Mutating an antibody Fv against a nuclear transport factor 2 family protein

The target is a nuclear transport factor 2 family protein from Pseudomonadota: MQRTVHDYLKALEAGDADKAASLFIPDGWVESPFLGRLPVRQFIKKVAESSKGTKLTVHDVLVSAEGHLRAVAYYLYDWRLKDGSRVAFDCADVFNFDPSSGRIQSIVLVYDTHPVRGVVESKYP

The starting Fv, with VH and VL each numbered sequentially, is: VH: EVQLVESGGGLVQPGGSLRLSCAASGFTSSLYVWHWVRQAPGKGLEWVASIFPLFDVTSYADSVKGRFTISADTSKNTAYLQMNSLRAEDTAVYYCARTPNVLTPLRNALVYWGQGTLVTVSS VL: DIQMTQSPSSLSASVGDRVTITCRASQSIGNYLAWYQQKPGKAPKLLIYSASSLQSGVPSRFSGSRSGTDFTLTISSLQPEDFATYYCQQGYRSVTILTFGQGTKVEIK

Predicted structure:
Amino acid sequence: MQRTVHDYLKALEAGDADKAASLFIPDGWVESPFLGRLPVRQFIKKVAESSKGTKLTVHDVLVSAEGHLRAVAYYLYDWRLKDGSRVAFDCADVFNFDPSSGRIQSIVLVYDTHPVRGVVESKYP
Amino acid sequence: EVQLVESGGGLVQPGGSLRLSCAASGFTSSLYVWHWVRQAPGKGLEWVASIFPLFDVTSYADSVKGRFTISADTSKNTAYLQMNSLRAEDTAVYYCARTPNVLTPLRNALVYWGQGTLVTVSS
Amino acid sequence: DIQMTQSPSSLSASVGDRVTITCRASQSIGNYLAWYQQKPGKAPKLLIYSASSLQSGVPSRFSGSRSGTDFTLTISSLQPEDFATYYCQQGYRSVTILTFGQGTKVEIK
């Protein structure tokens, strides 16, 4: 689980849709707070196309204390937008794994708006 | 203060076309979601279409899918609605509406609205 | 498809009355619900976002609440400027797809 999470985050950072898709089951999906549920390849392409550059700084990878096939990636998402502006925020992505293959079944993206709220709101009202 | 101004409404015959424009004041950004919302005479609000320029994502109500096309020019801080194959039931006031940036809790709400532009589809 | 059902479709009230309008979602939408006020000939105005958060510049007599899939807009003491039509709107899961309720007209008694 932990290695797969790190591999996914590297693929997300690189905008490598093919590598990201290889980590999921065929019907795997990502739940985005902006775009809803998307196939992983489509999600990575959309994120990559939105960006001049993305840097992810992993804080931790957490696993279920109850033994569920679930992990949480806690990381800083540093996003350079097409317009040259930069936004950074913490994310807590919930990974659910397929028990038969050990591949990712789904990711639910959760992010913290609080640290950026004042700066972003004043620039992009 | 952000202001939205619609233009391009008017009288058109069934089967005709119109292009609506919505110009916003203030900073431009790909983080905004643009919406068109219409209101037929004496009726409620109906969401029509949206564009999210950051991801180049468009969405349409079933009632207009295949006939209407939403677009945006972020450099001009402007959104457009191309309306083709117009029908009598498309008669409405068309509002442009926009979110603030999507990184805020207000991302799913329409904070900014234009004054509306009337489209009348009649023989 | 998420359906939003408002009730009542209209109501009559007097200045000073407590007014309650409800909106029911056809499925769970979390707190992704907004309330709007619209006066004749004017564009809608955002009152409440995220089910219960008051938009800047909106008087504190307006409040929103949620119980499951039922959402309520309350005006604690109706004022003359509050006679209008009110709409709920869901924005669940995506910033690009919205649904409005059919509206509630608040009229002077």

All structures and outcomes here are computed predictions, untested by experiment.

Round 1 makes VH N101→G, P105→Y and R107→L. N101 touches target V120 and Y124 and hydrogen-bonds to the latter's backbone, P105 meets target R117, and R107 lies on target F34 while bonding to Y111. Predicted binding is reduced, so the starting design remains the baseline. No reliable pose emerges, perhaps because glycine and leucine cannot supply the side-chain hydrogen bonds.

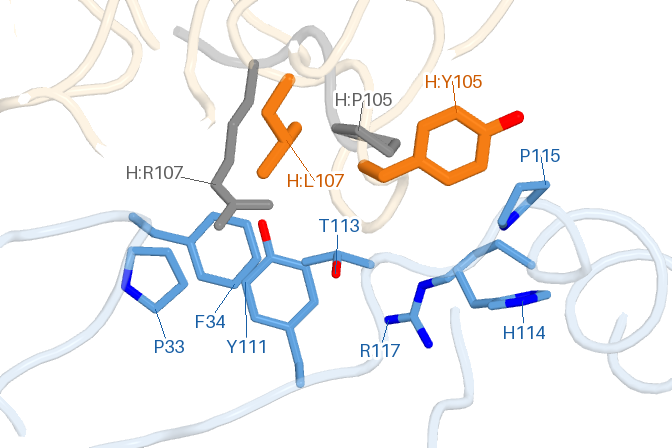
VH P105→Y and R107→L near target F34, Y111 and R117, with old side chains gray, new ones orange and target residues blue. The close-ups each come from a single predicted structure, whose polar contacts are dashed; only those that persist from model to model count as bonds in the text.

Round 2 tests VH V102→Y alone. The valine rests against target F34, and its backbone bonds to target Y111. Computed binding goes down sharply. The Fv cannot be placed with confidence, which suggests that this spot has no room for an aromatic ring.

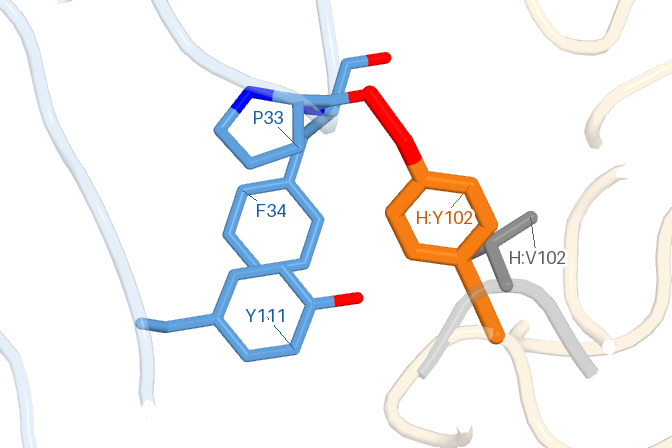
VH V102→Y beside target P33, F34 and Y111.

Round 3 combines VH N101→S, V102→A, P105→E and R107→F, replacing CDR-H3 residues that reach target F34, Y111, R117, V120 and Y124. The variant is far inferior by the score. Its pose is uncertain, and the damage cannot be assigned to any one mutation.

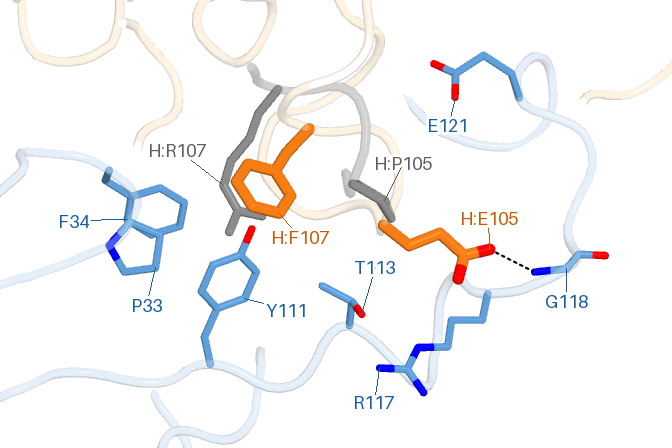
VH P105→E and R107→F with target F34, Y111, R117 and E121.

Round 4 makes VH L103→S, VH Y112→A and VL R93→G. L103 sits among target F34, V87, Y111 and V120, and Y112 touches target P125. R93 forms a salt bridge with target E31 and a backbone bond with G36, but lies near the target's positive R37. This design underperforms in silico. The pose shifts, S103 and G93 only graze the target, and A112 has no lasting contact. A small polar serine probably suits the leucine's hydrophobic surroundings poorly, though its effect is not isolated.

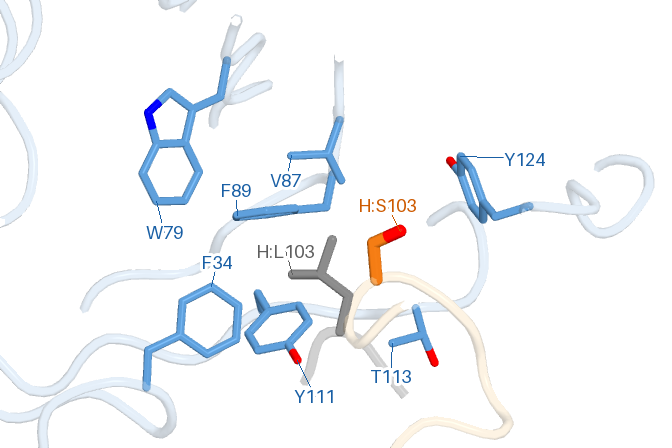
VH L103→S among target F34, V87, F89 and Y111.

Round 5 introduces VH Y32→E, V57→D and V102→R. On the target, the tyrosine contacts Y124, the first valine L35 and K46, and the second F34. The set is predicted to impair binding severely. No dependable pose is found; putting charges on largely nonpolar contacts is a plausible cause.

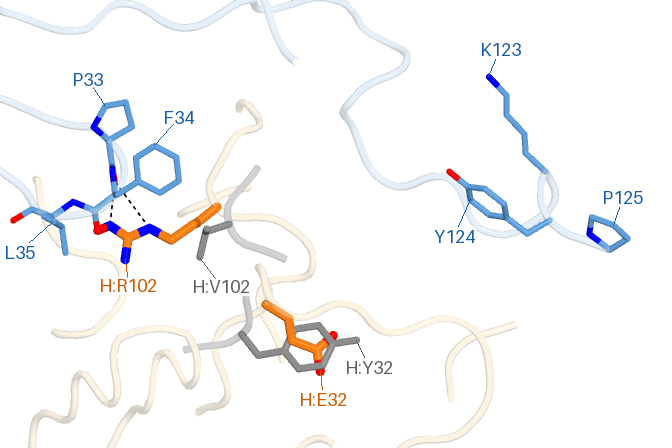
VH V102→R and Y32→E near target F34, Y124 and P125.

Round 6 changes only VL R93→P, at the arginine that pairs with target E31 and sits close to target R37. Predicted binding is improved, and this becomes the baseline. The proline merely brushes target S32 and G36, but VL S94 now meets target L35 and VH P105 meets target T113, while some VH contacts with target Y124 and P125 disappear. Relief of charge repulsion, or a stiffer CDR-L3, may outweigh the lost salt bridge.

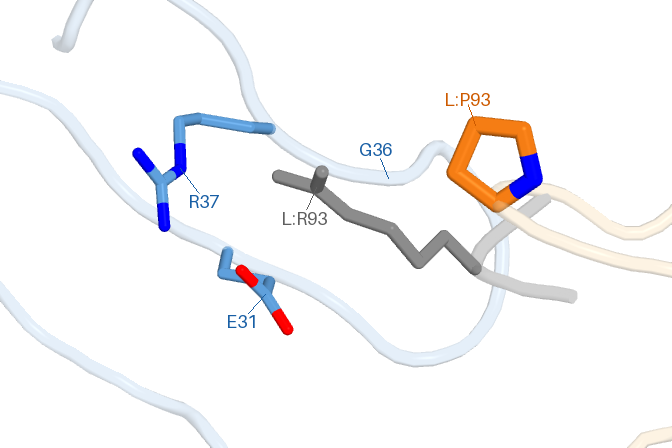
VL R93→P beside target E31, G36 and R37.

Round 7 makes VH S29→Y, VH S30→I and VL S94→K. Both VH serines lightly touch target D83, S30 also skims target L81, and S94 rests on target L35. The variant is superior by the score, and all three mutations carry forward. Y29 lies against target Y124, I30 against target K82 and D83, and K94 against target L35 and G36. VH D56 gains a salt bridge to target K82 and VH N101 bonds to the backbone of target Y124 and P125, although some contacts with target F34 go. The larger side chains seem to reach surface that serine cannot, with the credit shared.

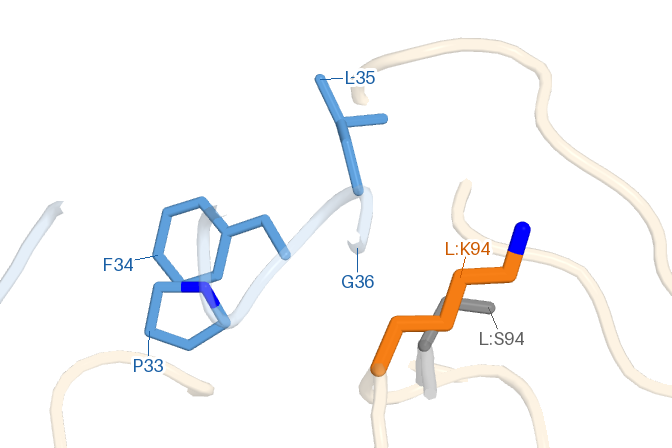
VL S94→K with target F34, L35 and G36.

Round 8 tries VH N101→S, T104→D and N108→T with VL K94→S. N101 hydrogen-bonds to target S122, Y124 and P125, T104 grazes target T113, N108 has no stable partner, and K94 covers target L35 and G36. Computed binding goes down. None of the new VH residues holds a contact, and S94 keeps target L35 but not G36. Serine may be too short to replace the asparagine's bonds.

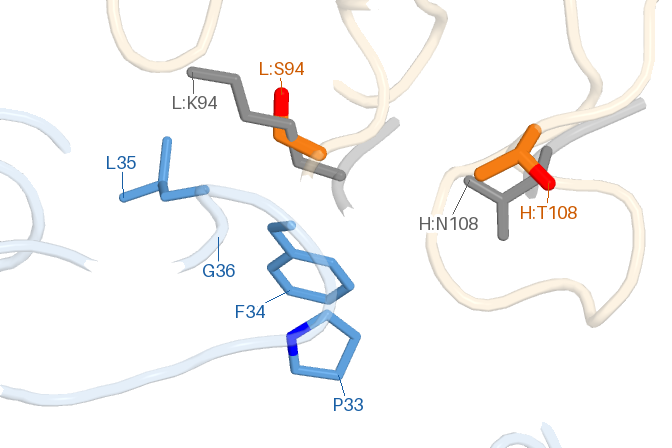
VL K94→S and VH N108→T near target F34, L35 and G36.

Round 9 makes VH Y32→N, F52→W and T104→V. In the baseline, Y32 bonds to the backbone of target P125, F52 leans on target F34, and T104 skims target T113. Predicted binding is greatly reduced. Without a trustworthy pose, a lost tyrosine bond and crowding by tryptophan remain only possibilities.

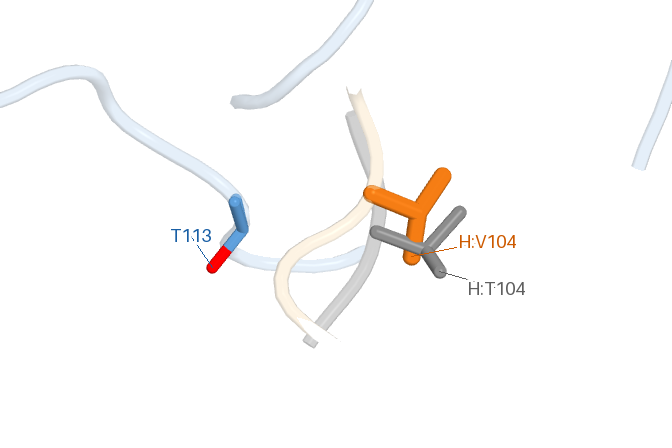
VH T104→V beside target T113, laid onto the baseline pose.

Round 10 combines VH T28→M, L31→M and R107→L with VL P93→L. T28 brushes target Y124, L31 contacts target L81, R107 contacts target P33 and Y111, and P93 lightly meets target S32, P33 and G36. The design underperforms badly in silico. In a shifted pose, M31 keeps target L81, M28 has no firm contact, and L107 and L93 touch the target only faintly. Losing the arginine's packing may contribute, as may losing the proline's rigidity.

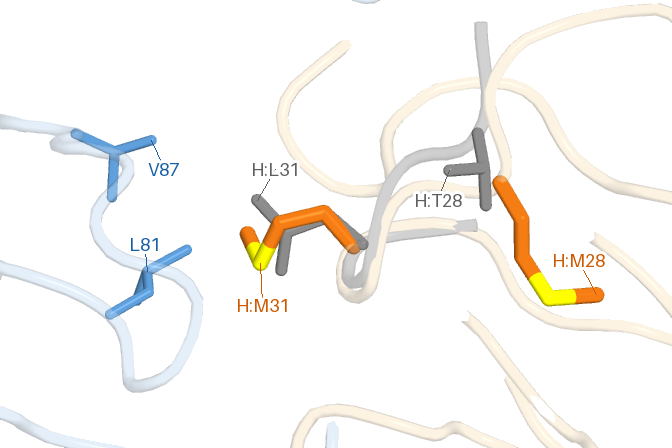
VH L31→M and T28→M with target L81 and V87.

Round 11 makes VH L31→N, Y32→W and R107→Q. The old residues touch, respectively, target L81, the target P125 backbone, and target P33 and Y111. By the score, the result is far inferior. The pose is unresolved, but asparagine is a poor hydrophobic partner and tryptophan lacks tyrosine's hydroxyl, so several contacts may fail together.

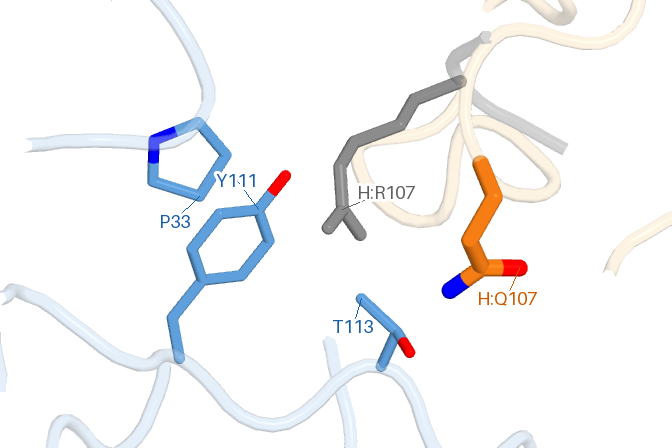
VH R107→Q near target P33, Y111 and T113, laid onto the baseline pose.

Round 12 tests VL V95→P alone. The valine sits on target F34 and shares a backbone hydrogen bond with target P33. The mutation is predicted to impair binding. Proline keeps the F34 contact but has no backbone NH to donate. Elsewhere, VH L103 and R107 gain contacts, while VH Y32 and N101 lose backbone partners at target Y124 and P125, so the cost may spread beyond the mutated loop.

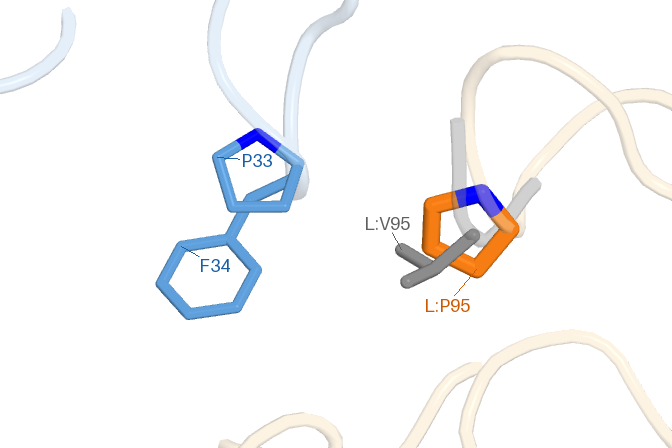
VL V95→P beside target P33 and F34.

Round 13 introduces VH Y29→S, Y32→V, F55→M and D56→W. The tyrosines engage target Y124 and P125, and D56 pairs with target K82. F55 nestles among target F34, L35, K46, V47, S50 and W79. Computed binding drops steeply. No convincing pose remains, plausibly because three aromatic contacts and a salt bridge are disturbed at once.

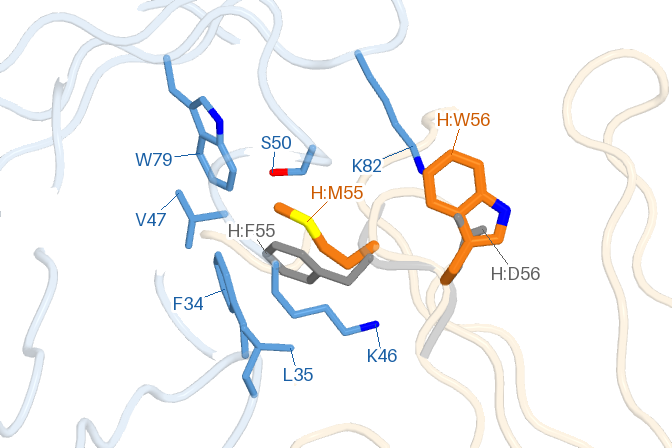
VH F55→M and D56→W with target F34, K46, W79 and K82, laid onto the baseline pose.

Round 14 makes VH Y32→L, F55→R, V102→F and T104→S. Y32 bonds to target P125, F55 fills the site around target W79, V102 meets target F34 and Y111, and T104 grazes target T113. Predicted binding is much reduced. The placement is again uncertain. Arginine probably suits the mostly hydrophobic site poorly, and a ring at VH 102 echoes round 2.

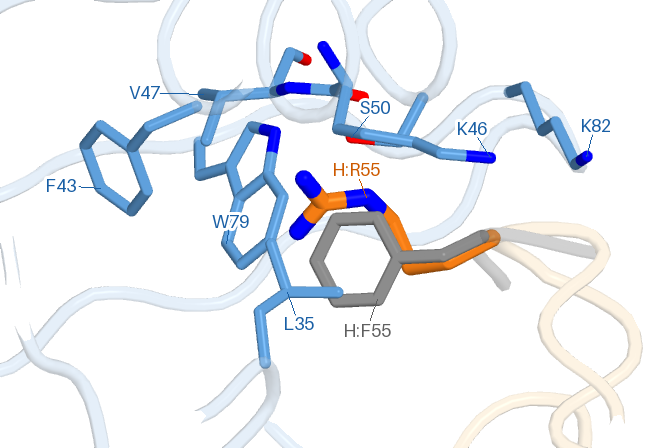
VH F55→R among target L35, K46, V47 and W79, laid onto the baseline pose.

Round 15 combines VH L31→M and V102→A with VL V95→P and I97→D. L31 touches target L81, V102 target F34 and Y111, and V95 target P33 and F34, while I97 has no persistent contact. This variant outperforms the baseline in silico, and all four mutations are kept. M31 now spans target F34 and L81, A102 only brushes its old partners, P95 stays on target F34, and D97 makes no lasting contact. VH F27, Y29 and R107 gain packing on target P125, L81 and F34, respectively. The smaller alanine may let its neighbors settle around target F34. Yet P95 lost alone, and M31 and A102 appeared in losing sets, so context seems to matter, and the contacts do not fully explain the gain.

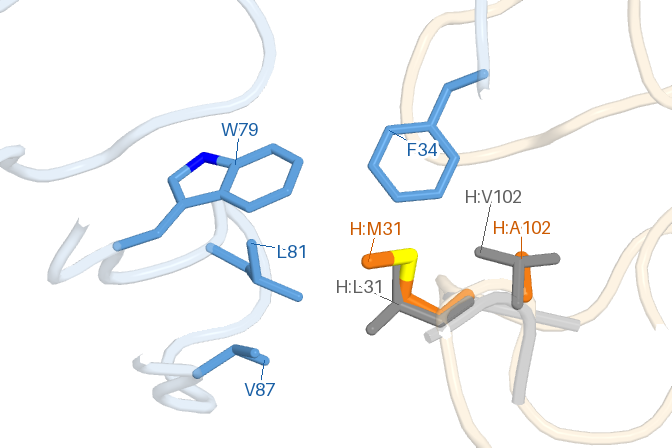
VH L31→M and V102→A near target F34, W79, L81 and V87.

The best design carries the mutations of rounds 6, 7 and 15, and is far superior to the start by the score, with a confidently modelled interface: VH: EVQLVESGGGLVQPGGSLRLSCAASGFTYIMYVWHWVRQAPGKGLEWVASIFPLFDVTSYADSVKGRFTISADTSKNTAYLQMNSLRAEDTAVYYCARTPNALTPLRNALVYWGQGTLVTVSS VL: DIQMTQSPSSLSASVGDRVTITCRASQSIGNYLAWYQQKPGKAPKLLIYSASSLQSGVPSRFSGSRSGTDFTLTISSLQPEDFATYYCQQGYPKPTDLTFGQGTKVEIK

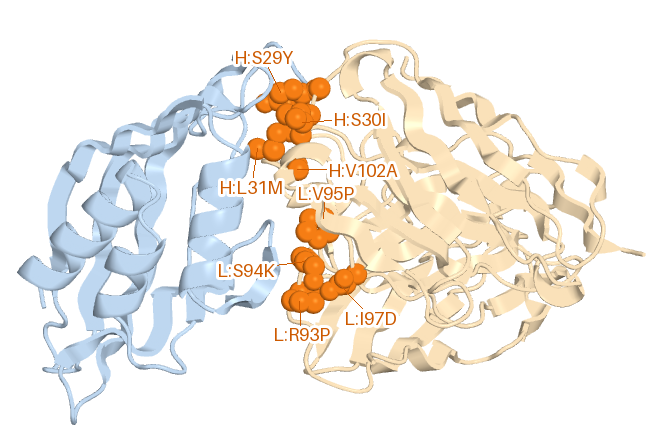
The final complex, with the target pale blue, the binder pale orange and side chains that differ from the start as orange spheres.

The predictions favor a binder that surrounds target F34 and its hydrophobic neighbors with nonpolar side chains: phenylalanine at VH 52 and 55, leucine at VH 54 and 103, and methionine or leucine at VH 31. Around this core, they favor bulky VH Y29 and I30 near target L81, VH D56 opposite target K82, VH Y32 and N101 bonding to the backbone at target Y124 and P125, and VH R107 against target F34 and Y111. Most of these preferences rest on contacts and combined mutations; proline in place of arginine at VL 93 is the only gain shown alone.

The predictions also favor keeping VH 102 small, avoiding aromatic rings or arginine there. They discourage polar or charged residues in the hydrophobic core, and every set that replaces VH Y32, F55, N101 or R107 lowers predicted binding.